Fitting a nanobody to an integrase arm-type DNA-binding domain

A strand beside a helix poses a mixed chemical problem: exposed backbone offers hydrogen bonds, while nearby leucines and methionine offer greasy surface among polar and charged neighbors. The target here is an integrase arm-type DNA-binding domain-containing protein from Halomonas. All structures and effects on binding come from a structure prediction model, so they are plausible estimates rather than measurements.

Target sequence: MSANNERRPLNQFNVRRLIDTEGWSEVWDTEVSGFHVRKTSKSASYRLSYRHPITHKRHTLTLGRADQIAFRDAKEAAAQTVSMLARQALSQQVEAVYNQCSATNQSS

Starting nanobody: QVQLVESGGGLVQPRGSLRLSCAASGFTFSDYSMSWYRQAPGKEREMVSTIDDDGRDTNYSDSVKGRFTISRDNAKNTVYLHMNSLKPEDTAVYYCNAPILPLGPWGQGTQVTVSS

Predicted starting complex, target first:
């Protein structure tokens, strides 16, 4: 069960403080949309929640443990993933329009 | 060193099926979400499917949803892509990777060719 919808600019120091806090919690970054730290009783992990650009379903990627990967690397990976999904959605929209035009022209 | 070795590709007839495998090493596989990507000639690499670290949250691009199934076996450090109802537009080189591995090399991929 998530404790709350806390949001703040994440950095290595407030993530360390979260790791040292007892209980379950999630803290969401204000800079990279969907990037957050999830703390359980055993560990903390960096995660990226995003909405699929076409189906609109919400999904979550686990980027790794906060005690095993640097905050900077996790945040960069989150940002790169968001960027790639955005480019993929745009490319798919352009291709769909092109295929509709091509299918019309290719009818027997 | 991080290594990702894709296999299981081949030439298949339309509406056929294939199972792709990706053997991973050099990192703690069970701590990461894994994804399958594909790249067709002249296109950018696209994310096809993702699976979270414990296998409970899966996601699919619209073009493959309902036809492809991602799964993983954390004991074997392996992620799978079961592909059914294959179409010529699924022709591509397929790759696996983890979204966090910014230094991780892409594997060689495995070619899937669906004859028209």

Numbering runs sequentially along each chain, and every change is in the binder. Initially, the binder's CDR1 and CDR2 loops lie along the target strand from H59 to R65, CDR3 reaches target L61, L63 and A77, and the framework meets the helix around target L85 and Q88.

The first mutant changes D to P at position 53 in CDR2, and I to T at 100 and L to S at 103 in CDR3. D53 rests on target T62, I100 on target L63 and A77, and L103 has no lasting partner. It is predicted to bind more tightly and becomes the working design. P53 and T100 keep those contacts, and binder P102 now meets target Q80. Less exposed grease or a stiffer CDR2 may help.

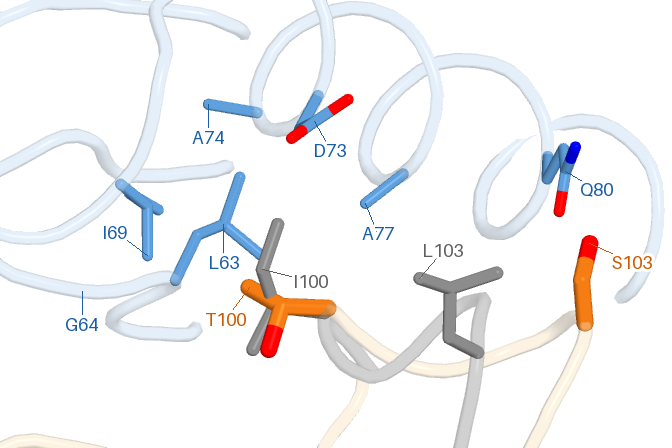
I to T at 100 and L to S at 103 near target L63, A77 and Q80, with old side chains gray, new ones orange and target residues blue. Each close-up shows one of several predicted models, with close polar atoms joined by dashes; the description keeps to bonds found in a majority of the models.

Next come D to T at position 31, S to E at 33, T to R at 58 and T to D at 100. D31 touches target R65, S33 hydrogen-bonds to the target's T62 backbone, T58 grazes target H59, and T100 lies on target L63 and A77. The mutant scores far below the working design, with no reliable placement. Carboxylates beside the target's leucines are a plausible cause.

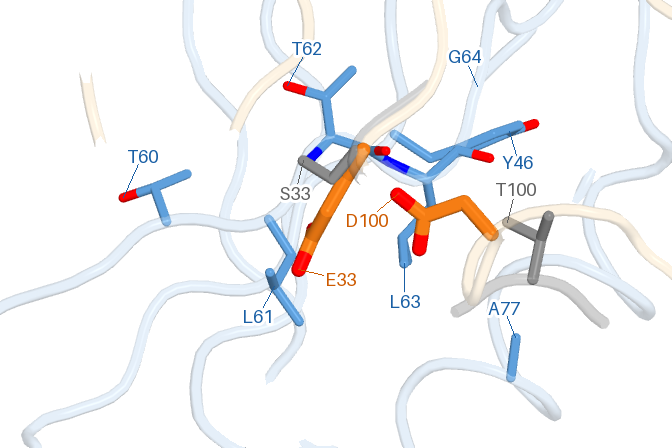
S to E at 33 and T to D at 100, overlaid on the earlier pose near target L61, T62 and L63.

Another mutant combines T to N at position 28, Y to E at 32, D to N at 52 and P to A at 53. Y32 covers target L63 and G64, P53 meets target T62, and T28 and D52 brush target Q68 and T60. It is far inferior by the score, and its pose is uncertain. Trading an aromatic ring for a charge may leave L63 poorly covered.

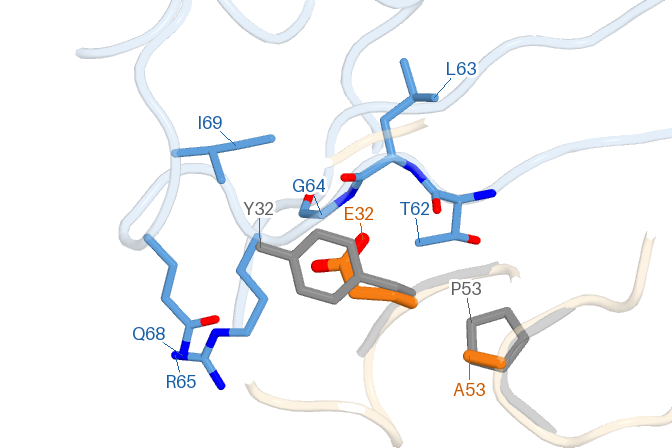
Y to E at 32 and P to A at 53, overlaid on the earlier pose near target T62, L63 and G64.

S to D at position 30 alters a CDR1 residue with no regular target partner. Predicted binding is much weaker, and the model cannot settle on a complex. No lost contact explains this.

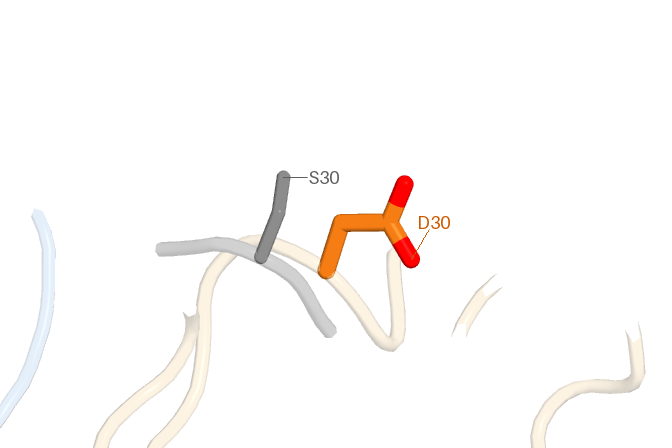
S to D at 30, with no target residue close enough to draw.

Now come D to G at position 52, R to D at 56, L to W at 101 and P to F at 102. D52 skims target T60, R56 and L101 lack steady partners, and P102 sits on target A77 and Q80. This mutant scores above the working design and replaces it. F102 lies against target Q80 and M84, while G52 grazes target T62 and D56 and W101 find no steady partner. The pose shifts, moving binder S33 from target L61 toward L63. A ring against methionine is an attractive explanation, though no mutant isolates it.

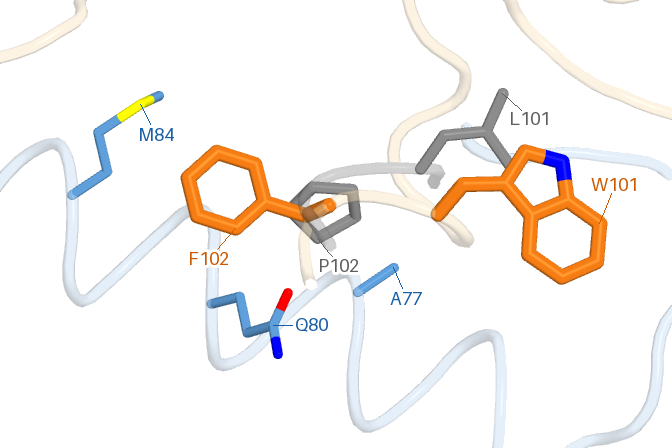
P to F at 102 and L to W at 101, with target A77, Q80 and M84.

The next changes are Y to L at position 32, S to D at 33 and G to D at 52. In this pose Y32 leans on target I69, S33 hydrogen-bonds to the target backbone from T62 to G64, and G52 is near target T62. The mutant is predicted to bind far more weakly and has no dependable pose. Disturbed backbone bonding may be responsible.

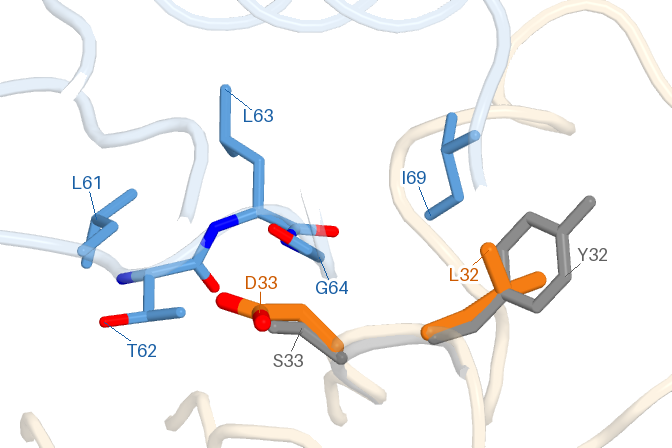
S to D at 33 and Y to L at 32, overlaid on the earlier pose near target T62, L63 and I69.

S to D at position 33 alone tests that same serine against the target backbone. By the score it is far inferior, again without a trustworthy pose, so this change suffices. Serine's small hydroxyl can donate a hydrogen bond, whereas aspartate probably brings too much bulk and charge to the strand.

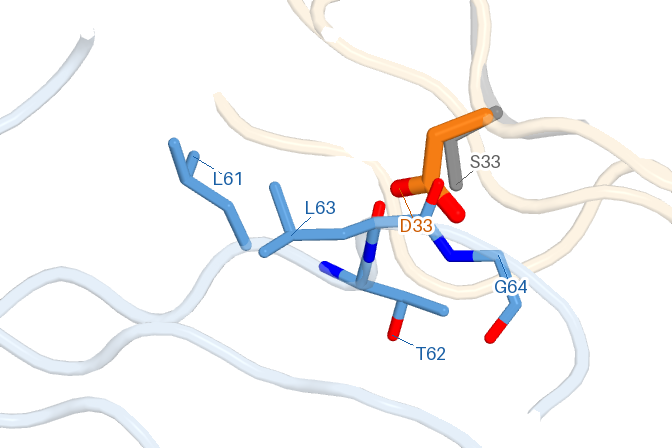
S to D at 33, overlaid on the earlier pose beside target L61 to G64.

Y to L at position 32 is then joined by D to S at 56 and F to P at 102. Y32 contacts target I69, D56 has no steady partner, and F102 covers target Q80 and M84. The result scores far lower, with its placement unresolved. Removing both rings plausibly sacrifices too much buried surface.

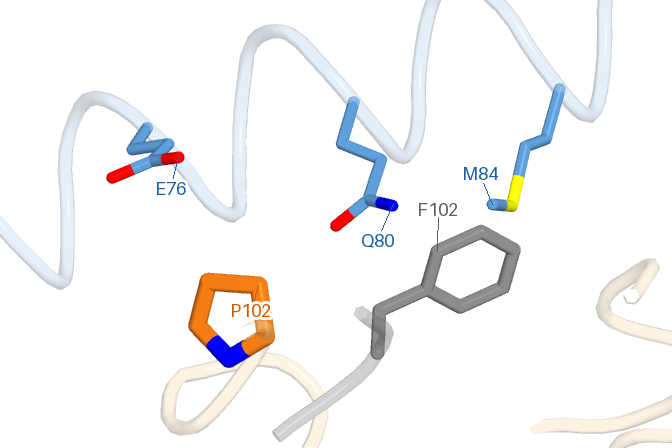
F to P at 102, with target E76, Q80 and M84.

The following mutant carries D to S at position 31, Y to T at 32 and P to S at 99. D31 pairs its backbone with target R65 and touches target Q68, Y32 meets target I69, and P99 rests on target L63. Much weaker binding is predicted, and no clear pose emerges. Small polar groups may cover these hydrophobic residues poorly.

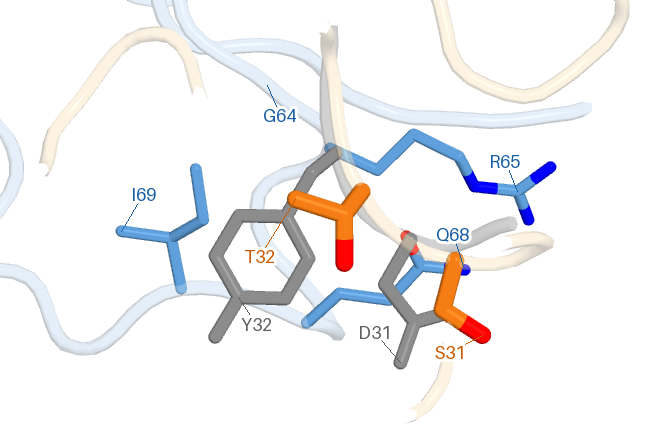
D to S at 31 and Y to T at 32, with target R65, Q68 and I69.

T to V at position 50 replaces a hydroxyl with a methyl in a CDR2 residue that grazes target L61 and T62. The mutant falls far below the working design in score. V50 settles against target L61 and binder M47 gains a backbone bond to target Q88, but M47 leaves L61, and binder E46 and D62 lose hydrogen bonds to target Q88 and T55. The local gain may come at the expense of the framework's fit.

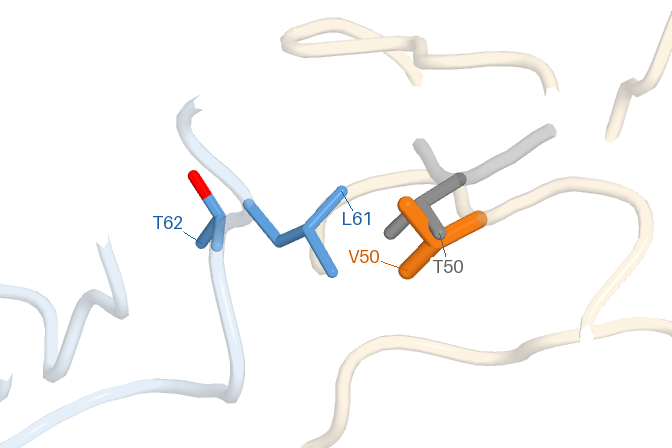
T to V at 50, beside target L61 and T62.

S to D at position 30 returns, now in a design where S30 brushes target R65. It is superior by the score and becomes the working design. D30 makes no lasting contact, but the pose shifts: binder Y32 returns from target I69 to L63 and G64, S33 regains target L61, and D31 loses its backbone bond to target R65. Since the same change scored far lower earlier, its effect seems indirect and dependent on the surrounding sequence.

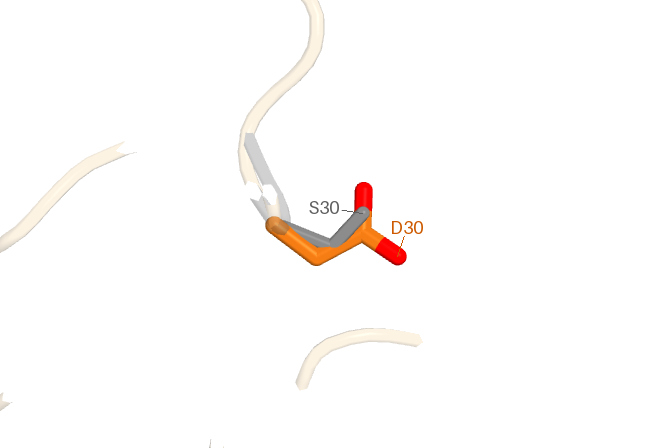
S to D at 30, with the old binder laid onto the new pose and no target residue near enough to draw.

Next are T to N at position 28, D to T at 31, D to T at 57 and F to V at 102. T28 grazes target Q68, D31 touches target R65, D57 hydrogen-bonds to target H59 and T60, and F102 covers target Q80 and M84. The mutant is predicted to bind much more weakly. T31 bonds to the R65 backbone, T57 switches to target T62, and V102 loses M84. Binder Y32 slides back toward target I69, so both displacement and lost coverage may contribute.

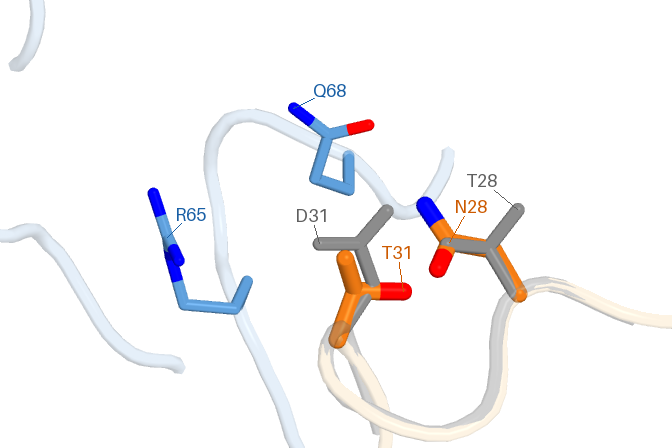
D to T at 31 and T to N at 28 near target R65 and Q68, with the old binder laid onto the new pose.

D to S at position 57, N to K at 59 and F to L at 102 come together. D57 bonds to target H59 and T60, N59 to target Y50 and H59, and F102 lies on the target helix. This mutant is far inferior by the score and cannot be placed confidently. Short serine and long, charged lysine probably cannot rebuild the polar network.

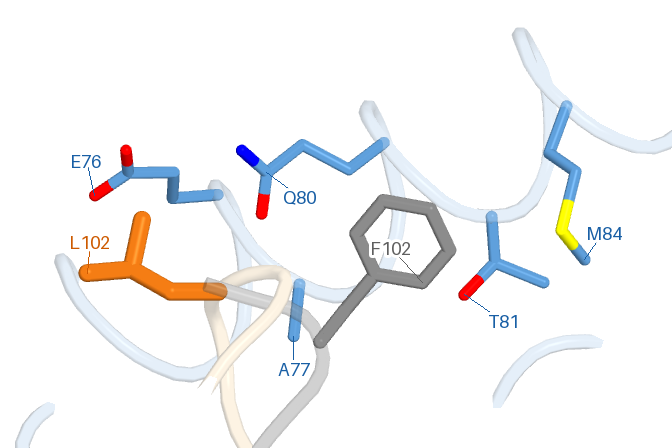
F to L at 102, overlaid on the earlier pose near target Q80 and M84.

Another combination is D to E at position 31, Y to E at 32 and T to A at 100. D31 meets target R65, Y32 covers target L63 and G64, and T100 both touches L63 and bonds to its backbone. It scores far below the working design, leaving the pose in doubt. Losing the ring and the hydroxyl likely weakens the hold around L63.

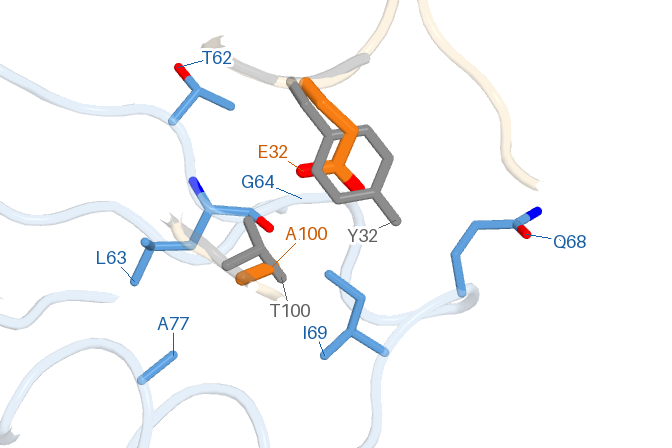
T to A at 100 and Y to E at 32, with target L63, G64 and I69.

Then come P to K at position 53, T to N at 100 and F to L at 102, at residues facing target T62, L63 and the Q80–M84 patch, respectively. Predicted binding is far weaker, with no convincing pose. Asparagine can hydrogen-bond but lacks threonine's methyl, which may matter beside a leucine.

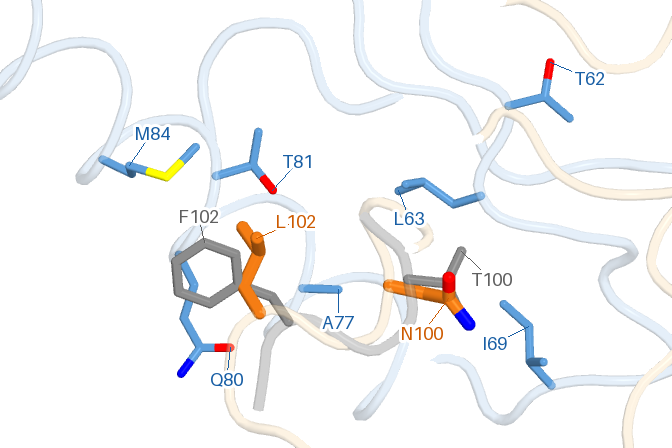
T to N at 100 and F to L at 102, overlaid on the earlier pose near target L63, Q80 and M84.

The next mutant has D to S at position 30, P to D at 53, T to P at 100 and S to R at 103. D30 is unpartnered, P53 rests on target T62, T100 bonds to the target's L63 backbone, and S103 bonds to target Q80. Its score is much lower. R103 forms a salt bridge with target E76, but both hydrogen bonds disappear and D53 only skims T62. The exposed charge pair apparently cannot offset the losses.

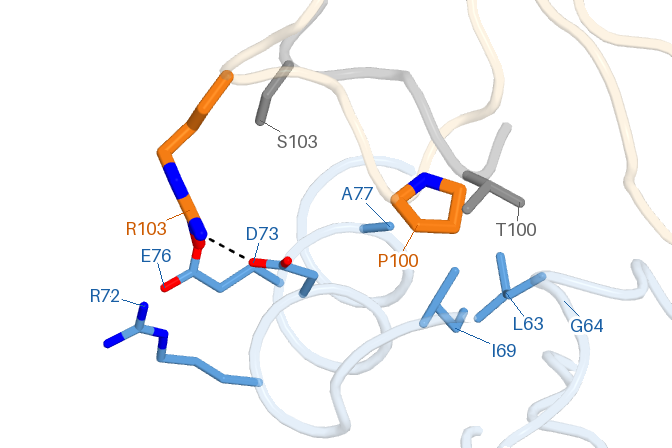
T to P at 100 and S to R at 103, with target L63, E76 and A77.

S to D at position 33 now accompanies W to L at 101 and S to P at 103. S33 bonds to the target's T62 backbone, W101 brushes target I69, and S103 bonds to target Q80. The mutant is far inferior by the score, and its position is unsettled. The earlier single change makes D33 the leading suspect.

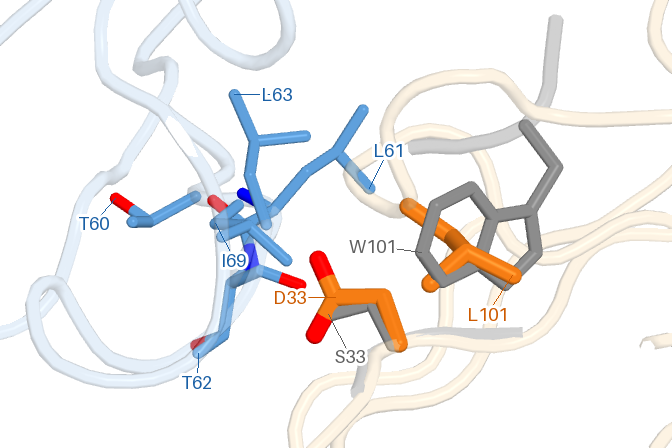
S to D at 33 and W to L at 101, overlaid on the earlier pose near target T62, L63 and I69.

A related mutant combines D to E at position 31, S to D at 33, T to I at 100 and S to P at 103. The old residues meet target R65, T62, L63 and Q80, respectively. It is predicted to bind far more weakly. I100 reaches target L63, I69 and A74, but neither it nor P103 keeps the old hydrogen bond. D33 still bonds to the T62 backbone yet loses the backbone-to-backbone pairing, and binder D57 lets go of target H59 and T60. Added hydrophobic contact seems a poor exchange for these bonds.

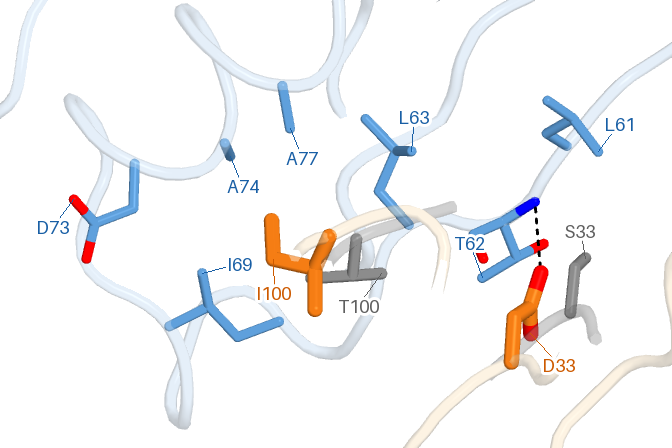
T to I at 100 and S to D at 33, with target T62, L63, I69 and A74.

The best design is therefore the working design that gained D30, which also carries G52, P53, D56, T100, W101, F102 and S103. It scores far above the start and has a confidently modelled interface.

Final sequence: QVQLVESGGGLVQPRGSLRLSCAASGFTFDDYSMSWYRQAPGKEREMVSTIGPDGDDTNYSDSVKGRFTISRDNAKNTVYLHMNSLKPEDTAVYYCNAPTWFSGPWGQGTQVTVSS

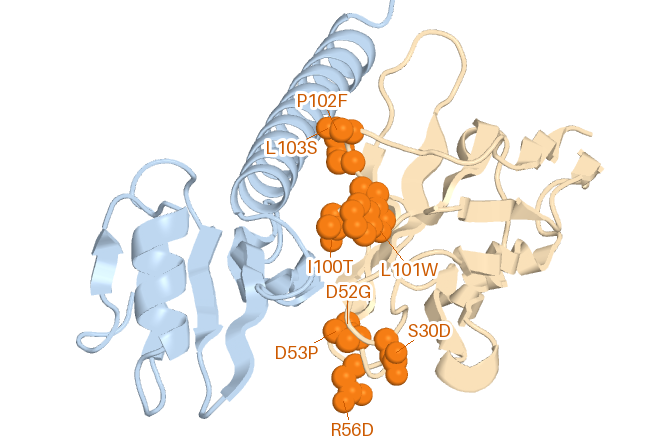
The final complex, with the target pale blue, the binder pale orange and side chains that differ from the start as orange spheres.

The predictions favor a binder that hydrogen-bonds along the target strand while covering the hydrophobic surface beside it. That means a small serine at binder position 33 against target T62, an aromatic ring at 32 over target L63, and threonine at 100 to touch L63 and bond to its backbone. Binder D57 and N59 supply polar partners for target H59. On the target helix, binder F102 covers M84 and S103 bonds to Q80, while framework K43 and E44 pair with target E95 and R87.

The clearest things to avoid are aspartate at binder position 33 and valine at 50, each tested alone. Removing the rings at 32 or 102, or the hydroxyl at 100, also accompanies much lower scores, though always alongside other changes. Aspartate at 30 is favored only in the later sequence context.